Antibody variants against small ribosomal subunit protein uS17

The target is bacterial small ribosomal subunit protein uS17: MREGGPVLKKADKQKQRRRPKQGRVVKKSGDKSILIEVVRREKHPMYGKIIKKRKKFMVHDEENKAQIGDAVTFIESRPISKKKRWKLLSISRVRNS

The starting binder is an antibody Fv, numbered sequentially along each chain: VH: QVQLVQSGAEVKKPGSSVKVSCKASGGSLKNNAVSWVRQAPGQGLEWMGWIVVAYGKTNYAQKFQGRVIITADESSNTAYMELNSLKSEDTAVYYCAKYEELITITDGRSTDEIREIWGQGTMVTVSS VL: DIVLTQTPLSLPVSLGDQASISCRSSQSLLDSYGNYWLHWYLQKPGQSPKLLIYKVSNRASGVPDRFSGSGSGTDFTLKISRVEAEDLGVYFCSQNLTPNSLTFGAGTKLELK

Computed backbone of the complex, before any changes:
């Protein structure tokens, strides 16, 4: 049943559970690598005031298409290297970024 | 499908201001630039400025610097253009347009597309 | 400021003719990535402008293949291989090489003889 590798042999349902994330490119790390920042707005548990949480992800950019400031979607993938477990899905760009 | 719906026609007196709205439906403005372009009757197109909505960063055409204010409100998915100190030569149809370059990546390969949608236009008449 | 000069300003045609519209820029529209930022729009009477061609030669979605664009440097051309009634209107070229300068040509009115 599970031939060819754990990820590929899992049911399609499990593959569909991976949700794309959205963020902005903040740095090009070279070697087809980009650093993407995801900002979440959360309500503070005690205050109810909106706070921002920031998290950075190292993401693979095979063709080096991303530029600093781009809005991107990316998704979890099999490790491409020890530090890259994310791959790029789309870039939405405006010239003024 | 994404649409841009602009506020209705306005008649203004010289020296006053106008603020035109441009509301997106069917998609978010968050990852877009919104450009404002006007067209006086019988004339060509004249770019006024744009805003990169996610950053709030504006660029204005030199002709309008100091008179135009372009803003956006992500929560209402609406961009605005305000033009101050109106003169009769400001009589025109004012358009908003949203712009983005979309790069889709499938199996490491990319395809590029420019997407541009225009609002229906807003007639502003400045009568002396 | 980058000036775009369109010729002709008026182009009378018969249906089925080939039409050709020129746009010349006051400076190169080439960016550091090898792209030319020259675009073409059609505005039909009473309507908003509609993007036809972007980055010289790329047809926007839904634009018939009778429209084609070409050019490099400062000289660009829009061609319509067989003019149809729905193609009548005013054609504008535009450039947005830099984010603080977006300009339009004066327009070319494509109209029936």
């Amino acid at each position: 049943m599970r031939e060819g590798g754990p990820v590929l042999k899992k049911a399609d349902k499990q593959k569909q559970r991976r949700r794309p994330k959205q963020g902005r490119v903040v740095k090009k790390s070279g070697d087809k690598s980009i650093l993407i920042e995801v900002v979440r707005r959360e309500k503070h548990p005690m205050y109810g005031k909106i706070i921002k949480k920031r998290k950075k992800f190292m993401v693979h950019d095979e063709e080096n298409k991303a530029q600093i400031g781009d809005a991107v979607t990316f998704i979890e993938s099999r490790p491409i290297s020890k530090k890259k477990r994310w791959k790029l899905l789309s870039i939405s760009r405006v010239r003024n970024s | 499908q994404v649409q841009l719906v602009q506020s209705g026609a306005e008649v203004k007196k010289p020296g006053s201001s106008v603020k035109v709205s441009c509301k997106a439906s069917g998609g978010s403005l968050k990852n877009n630039a919104v450009s404002w372009v006007r067209q006086a009757p019988g004339q060509g197109l004249e770019w006024m400025g744009w805003i990169v909505v996610a950053y709030g960063k504006t660029n204005y055409a030199q002709k309008f610097q100091g008179r135009v204010i372009i803003t956006a409100d992500e929560s209402s998915n609406t961009a605005y253009m305000e033009l101050n100190s109106l003169k009769s030569e400001d009589t025109a149809v004012y358009y908003c347009a949203k712009y983005e370059e979309l790069i889709t990546i499938t199996d490491g390969r990319s395809t590029d597309e420019i997407r541009e949608i225009w609002g229906q236009g807003t007639m502003v008449t400045v009568s002396s | 400021d980058i000036v775009l000069t369109q010729t002709p300003l008026s182009l009378p045609v018969s249906l089925g003719d080939q039409a050709s519209i020129s746009c010349r820029s006051s400076q190169s529209l080439l960016d550091s990535y090898g792209n030319y930022w020259l675009h073409w729009y059609l505005q039909k009477p009473g309507q908003s402008p509609k993007l036809l061609i972007y980055k010289v030669s790329n047809r926007a979605s839904g634009v018939p293949d009778r429209f084609s664009g070409s050019g490099s440097g400062t000289d660009f051309t829009l061609k319509i291989s067989r003019v149809e009634a729905e193609d009548l209107g005013v054609y504008f070229c535009s450039q947005n090489l830099t984010p603080n300068s977006l300009t339009f040509g004066a327009g070319t009115k494509l109209e029936l003889k």

All structures and effects on binding described here come from computation, not experiment.

Q: Evaluate the effect of heavy-chain V52->I on predicted affinity for the target.

A: There is no discernible effect. V52, in CDR-H2, packs against target V94, and isoleucine keeps that contact while also reaching target N96. The site appears to accept either branched hydrophobic side chain, with no reward for the extra carbon. The starting design remains the best design so far.

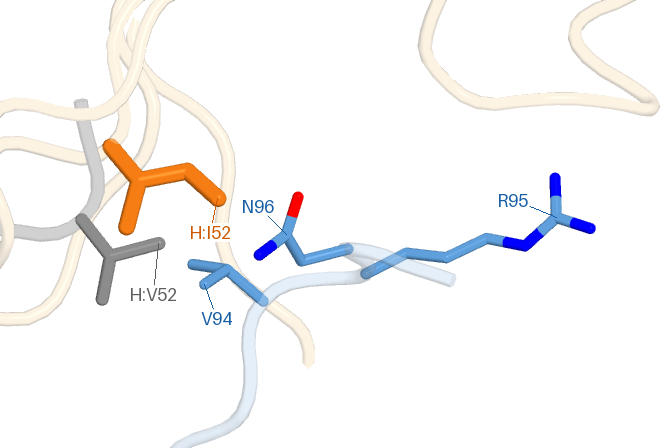
Heavy-chain V52->I beside target V94, R95 and N96, with the old side chain gray, the new one orange and target residues blue. Each close-up shows one of several predicted models, with close polar atoms joined by dashes; the text follows the consensus of the predictions, so the two can differ.

Q: Can heavy-chain I105->D together with light-chain L97->D be regarded as beneficial for engaging the target?

A: No, the pair is predicted to be highly detrimental and is dropped. Heavy-chain I105, in CDR-H3, lies against target L88 and L89 and shares a backbone hydrogen bond with L89. Light-chain L97, in CDR-L3, hydrogen-bonds to target R95 through its backbone. The variant cannot be placed reliably on the target. Burying a charge against leucines is a plausible cause, though neither replacement is tested alone.

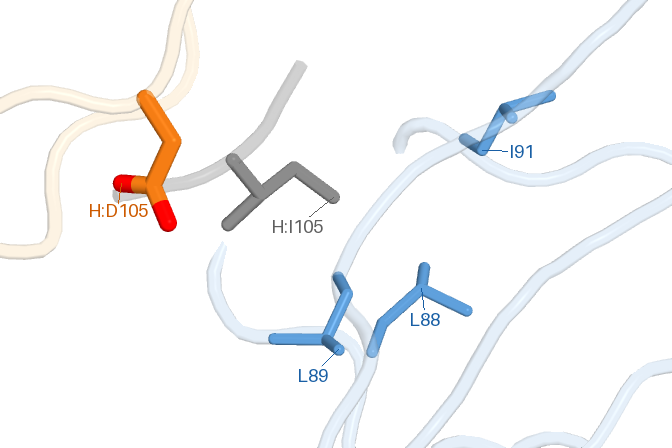
Heavy-chain I105->D, overlaid on the earlier pose, with target L88, L89 and I91.

Q: Comment on whether light-chain Y33->D with light-chain N96->M favours or disfavours binding.

A: The pair favours predicted binding, and this variant becomes the best design so far. In CDR-L1, Y33 rests against target Q67, whereas D33 has no lasting contact. In CDR-L3, M96 keeps the backbone hydrogen bond to target R95 and adds packing against it. Light-chain D31 also gains a salt bridge to R95. A better fit around this arginine may explain the gain, but this variant cannot divide the credit between its replacements.

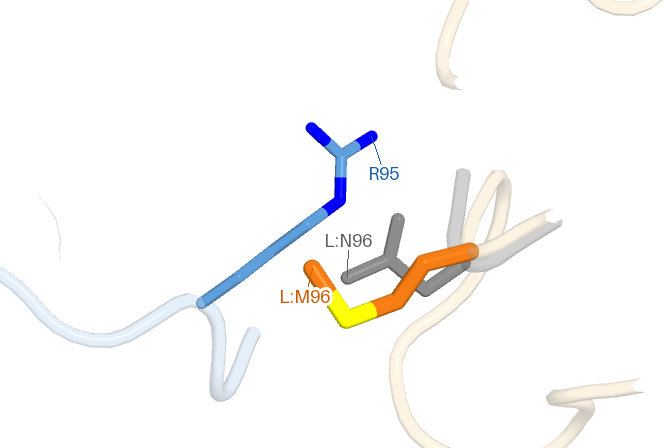
Light-chain N96->M beside target R95.

Q: Is the heavy-chain E101->Y variant worse at binding the target than the best design so far?

A: Yes, it is predicted to be worse, so E101 stays. Both glutamate and tyrosine at this CDR-H3 position pack against target R93 and share a backbone hydrogen bond with it. The contacts therefore do not explain the loss. One possibility is that glutamate's negative charge suits the nearby arginine even without a salt bridge.

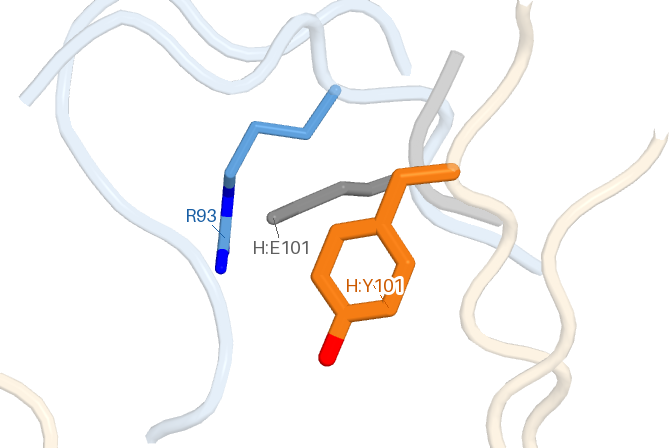
Heavy-chain E101->Y beside target R93.

Q: What consequence does heavy-chain Y55->L combined with light-chain W37->E have for binding?

A: Predicted binding becomes much weaker, and neither replacement is kept. Heavy-chain Y55, in CDR-H2, hydrogen-bonds to target R24, which a leucine side chain cannot do. Light-chain W37, a framework residue, packs against target R95, and glutamate offers opposite charge but no broad ring. With no dependable model of the complex, either loss could be responsible.

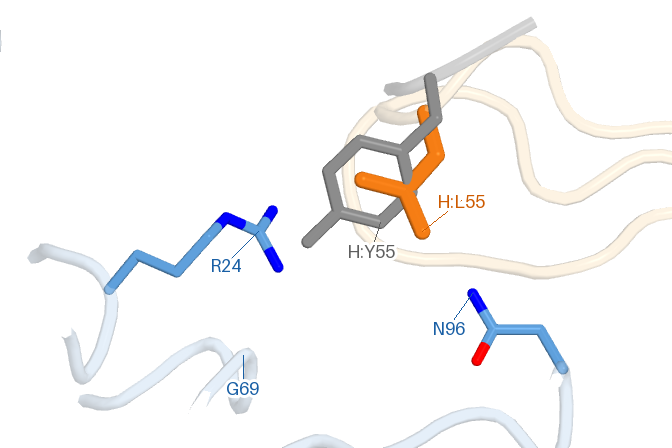
Heavy-chain Y55->L, overlaid on the earlier pose, with target R24, G69 and N96.

Q: Does light-chain D31->N render the binder less effective at binding the target?

A: Yes, it is predicted to be far less effective, so D31 is retained. This CDR-L1 aspartate forms the salt bridge to target R95, and with asparagine the binder has no well-defined position on the target. Asparagine is almost the same size and shape but neutral, which strongly suggests that the charge is what matters.

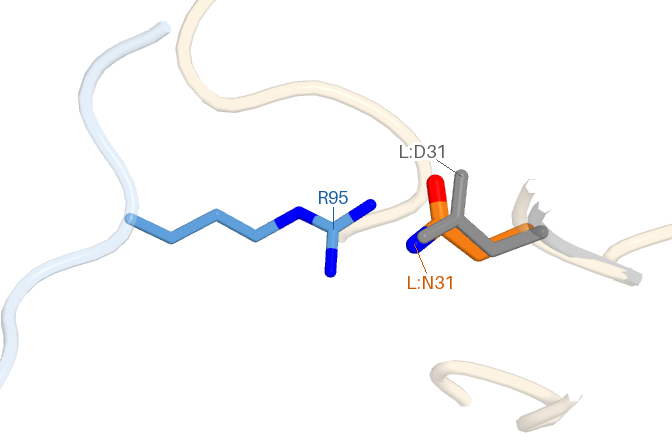
Light-chain D31->N, overlaid on the earlier pose, with target R95.

Q: Evaluate the effect of light-chain L97->Y on affinity for the target.

A: Predicted affinity is essentially unchanged, and L97 stays. Leucine and tyrosine make the same backbone hydrogen bond to target R95. A contact made by the main chain can survive a change of side chain, which probably explains why the ring is tolerated but adds nothing.

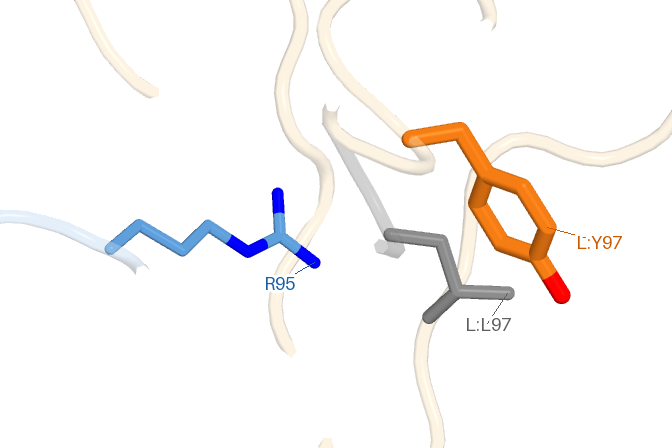
Light-chain L97->Y beside target R95.

Q: Can heavy-chain T104->Y with heavy-chain I105->T be regarded as beneficial for engaging the target?

A: No, the pair is highly detrimental in the prediction and is discarded. T104 only grazes target L89 and S90, while I105 packs against L88 and L89 and pairs with the L89 backbone. No reliable binding arrangement emerges for the variant. Threonine is branched like isoleucine but smaller and more polar, so it may cover the leucines poorly. Both variants that make position 105 polar fare badly, though each carries a second replacement that could be to blame.

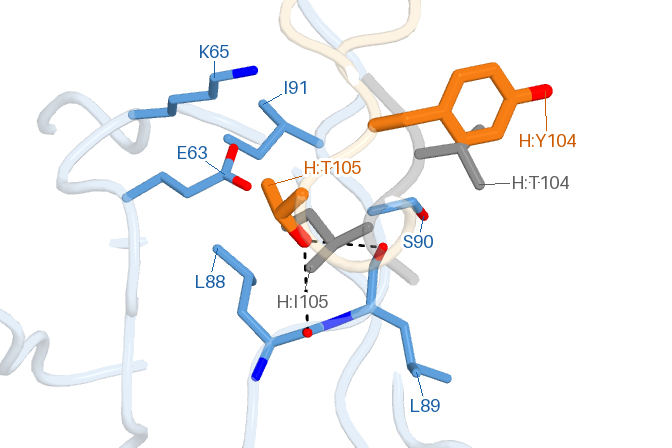
Heavy-chain T104->Y and I105->T with target E63, K65, L88, L89, S90 and I91.

Q: Comment on whether heavy-chain A54->Y favours or disfavours binding.

A: It favours binding in the model, and Y54 joins the best design so far. Alanine at this CDR-H2 position hardly reaches target R24, whereas tyrosine packs against it. An aromatic ring can lie along an arginine side chain and attract its positive charge, a likely source of the gain.

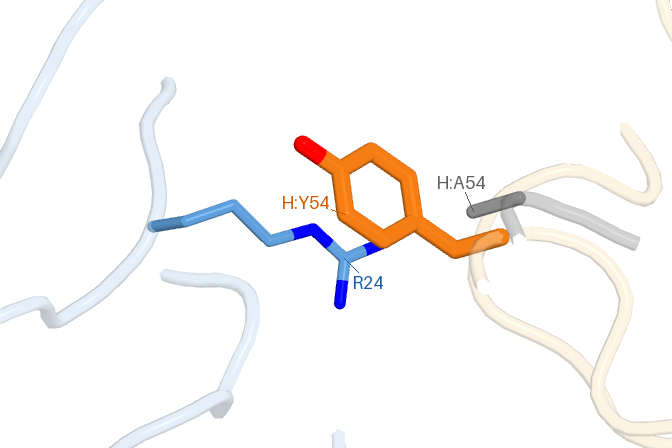
Heavy-chain A54->Y beside target R24.

Q: Is the heavy-chain L102->V variant worse at binding the target than the best design so far?

A: No, it is predicted to be equivalent, and L102 stays. Leucine at this CDR-H3 position just brushes target S90 and I91, and valine brushes only I91. Light-chain M96 also stops packing against target R95, with no evident cost. The side chain at 102 seems to contribute little directly.

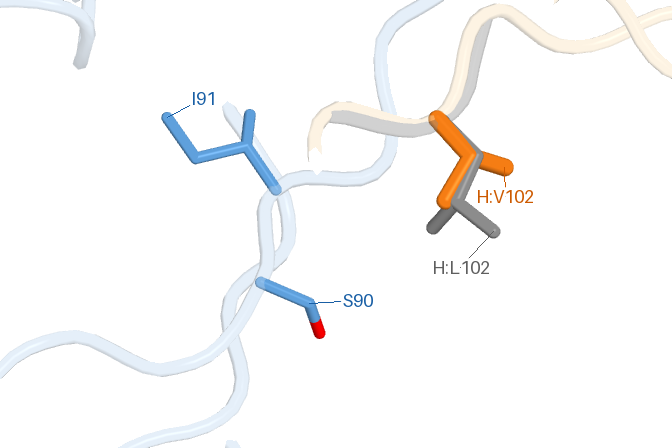
Heavy-chain L102->V beside target S90 and I91.

Q: What consequence does heavy-chain Y54->F have for binding?

A: Predicted binding is about the same, so Y54 remains. Phenylalanine packs against target R24 as tyrosine does, although heavy-chain V52 loses its packing against target V94. This suggests that the ring supplies the benefit at position 54 and the hydroxyl is dispensable.

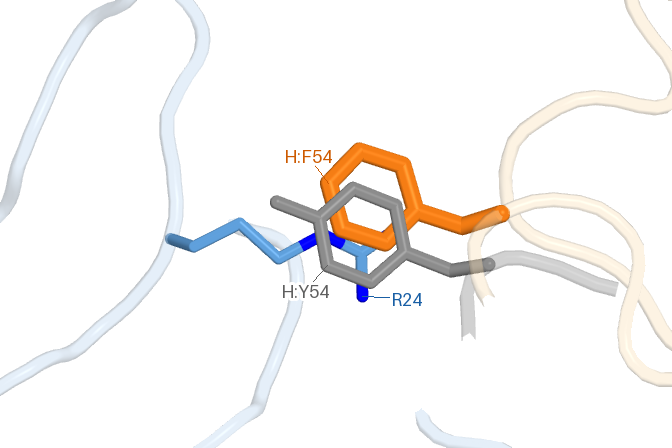
Heavy-chain Y54->F beside target R24.

Q: Does heavy-chain Y54->D together with light-chain W37->D render the binder less effective?

A: Yes, far less effective by prediction, and both aromatic residues are kept. Heavy-chain Y54 packs against target R24 and light-chain W37 against target R95, but the variant finds no convincing placement. Aspartate might seem a natural partner for arginine, yet it is short and needs precise geometry to form a salt bridge. Lost ring packing is the likely problem at one or both sites.

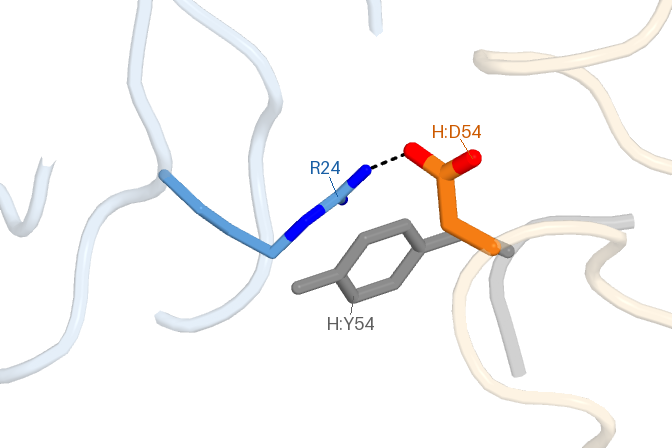
Heavy-chain Y54->D beside target R24.

Q: Evaluate the effect of heavy-chain Y54->F with heavy-chain D107->R on affinity for the target.

A: Computed affinity shows no discernible change, and the pair is not adopted. F54 again preserves the packing against target R24. Position 107, in CDR-H3, makes no persistent target contact as either aspartate or arginine. Since Y54->F alone is neutral, the charge reversal appears to matter little.

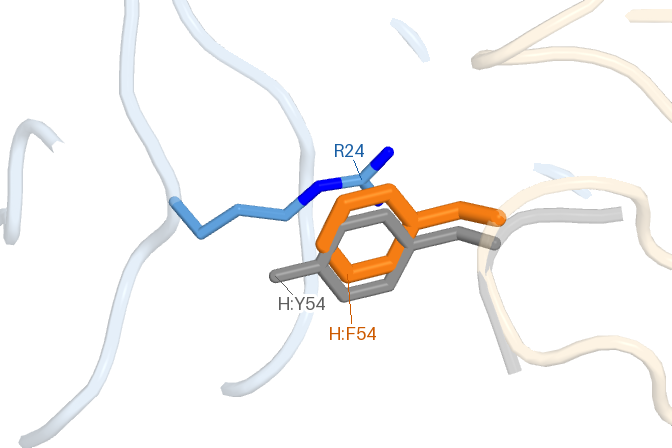
Heavy-chain Y54->F beside target R24.

Q: Can heavy-chain G108->R with heavy-chain R109->S be regarded as beneficial for engaging the target?

A: No, the pair is predicted to be inconsequential and is left out. Both CDR-H3 positions skim target E63 before and after, while position 108 loses a faint contact with target E62. Heavy-chain D107 gains a salt bridge to target K87, and heavy-chain S110 stops packing against target K65. These changes may offset each other, or both may be minor.

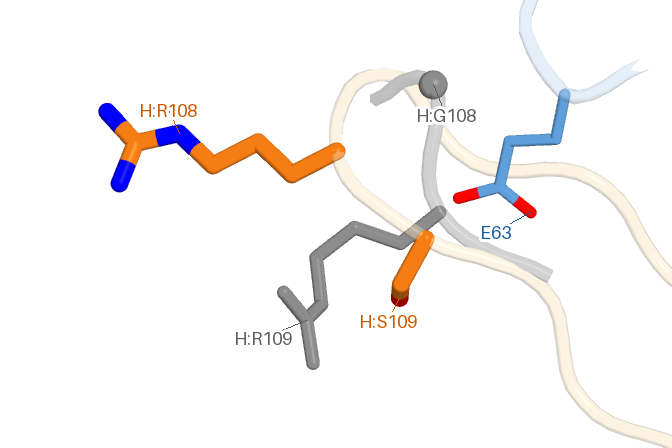
Heavy-chain G108->R and R109->S beside target E63.

Q: Comment on whether heavy-chain G108->W favours or disfavours binding.

A: It strongly disfavours predicted binding, so G108 stays. Glycine makes only glancing contact with target E62 and E63, yet with tryptophan the complex cannot be modelled with confidence. Glycine is not strictly required, since arginine is tolerated here alongside R109->S. A rigid, bulky ring may crowd the loop or the target where a flexible side chain can bend away.

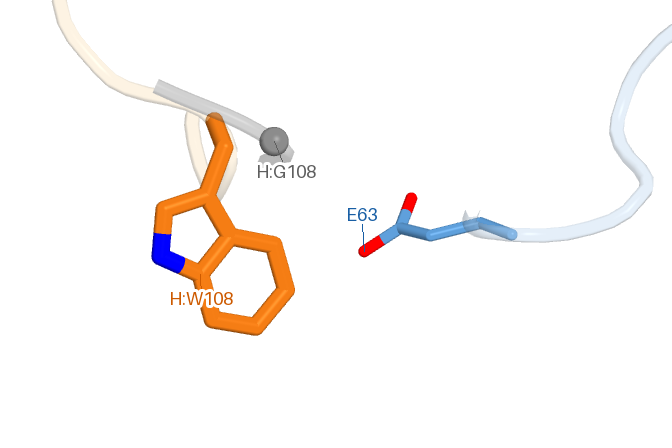
Heavy-chain G108->W, overlaid on the earlier pose, with target E63.

Q: Is the heavy-chain I103->L variant worse at binding the target than the best design so far?

A: Yes, it is predicted to be far worse, and I103 is retained. Isoleucine at this CDR-H3 position packs against target I91 and shares a backbone hydrogen bond with it. Leucine keeps the bond but loses the packing, and new contact between heavy-chain I105 and I91 does not make up for it. The two residues are isomers, so shape appears decisive. Isoleucine's branch near the backbone may also favour the extended conformation that pairs with a target strand.

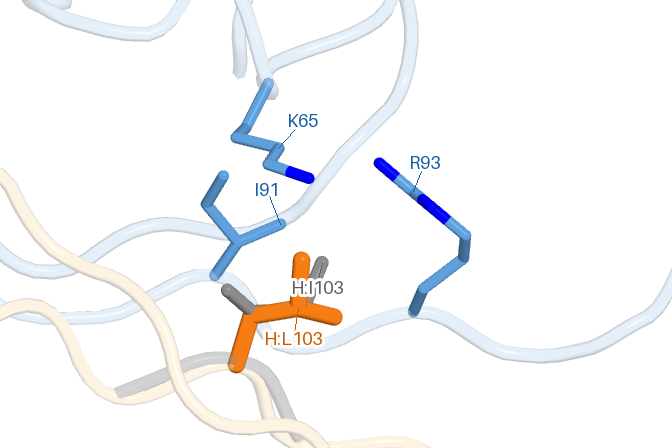
Heavy-chain I103->L with target K65, I91 and R93.

Q: What consequence does heavy-chain D112->Y have for binding?

A: Predicted binding becomes stronger, and this variant is now the best design so far. D112, in CDR-H3, has marginal contact with target K65, while tyrosine has no stable target contact. Heavy-chain S110 also loses its packing against K65. The contacts do not account for the gain, and an effect on the loop's own shape is only a conjecture.

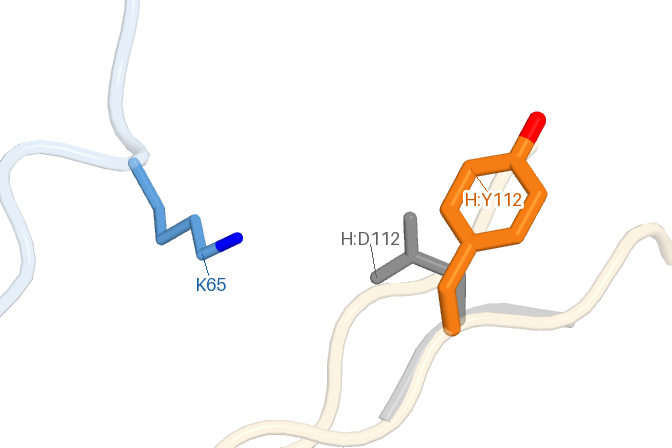
Heavy-chain D112->Y beside target K65.

Q: Does light-chain M96->N render the binder less effective at binding the target?

A: No, it is predicted to be about equally effective, and M96 stays. Methionine packs against target R95 and hydrogen-bonds to it through the backbone, whereas asparagine only grazes target R95 and N96. Meanwhile, heavy-chain V52 gains packing against target S97, and heavy-chain S110 gains a backbone hydrogen bond to target E63. Restoring the original residue at no clear cost hints that light-chain Y33->D drives the earlier paired gain, although the design has changed since then.

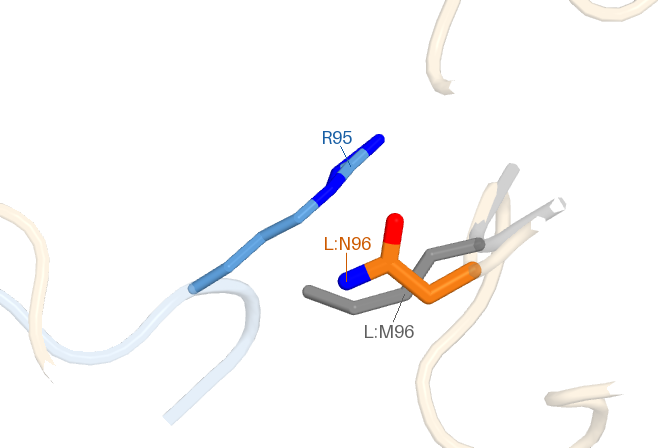
Light-chain M96->N beside target R95.

The best design overall carries heavy-chain A54->Y and D112->Y with light-chain Y33->D and N96->M, and is predicted to bind far better than the starting design: VH: QVQLVQSGAEVKKPGSSVKVSCKASGGSLKNNAVSWVRQAPGQGLEWMGWIVVYYGKTNYAQKFQGRVIITADESSNTAYMELNSLKSEDTAVYYCAKYEELITITDGRSTYEIREIWGQGTMVTVSS VL: DIVLTQTPLSLPVSLGDQASISCRSSQSLLDSDGNYWLHWYLQKPGQSPKLLIYKVSNRASGVPDRFSGSGSGTDFTLKISRVEAEDLGVYFCSQMLTPNSLTFGAGTKLELK

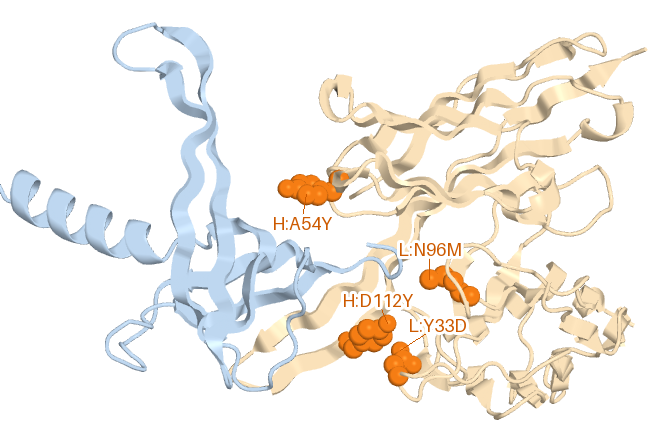
The final complex, with the target pale blue, the binder pale orange and side chains that differ from the start shown as orange spheres.

The predictions favour a binder that runs CDR-H3 along the target strand from L88 to R93, pairing backbones through heavy-chain E101, I103 and I105. Position 103 is best kept as isoleucine against target I91, and position 105 probably needs a hydrophobic side chain against target L88 and L89. Glutamate is preferred to tyrosine at 101, beside target R93. Heavy-chain A33, V52 and Y99 pack around target V94, while heavy-chain E100 and S110 hydrogen-bond to target S92 and E63, respectively.

Two target arginines also carry the modelled interface. R24 favours an aromatic ring at heavy-chain 54, either tyrosine or phenylalanine. R95 favours a negative charge at light-chain 31 and also packs against light-chain W37. Heavy-chain Y112 and the light-chain D33 and M96 pair are worth keeping, although the reasons are less certain.

The predictions leave some freedom at heavy-chain 52, 102 and 107 and light-chain 96 and 97. They argue against neutralising light-chain D31, putting leucine at heavy-chain 103 or putting tryptophan at heavy-chain 108. On the evidence of paired replacements only, they also discourage polar residues at heavy-chain 105 and trading the rings beside the arginines for acidic or aliphatic side chains.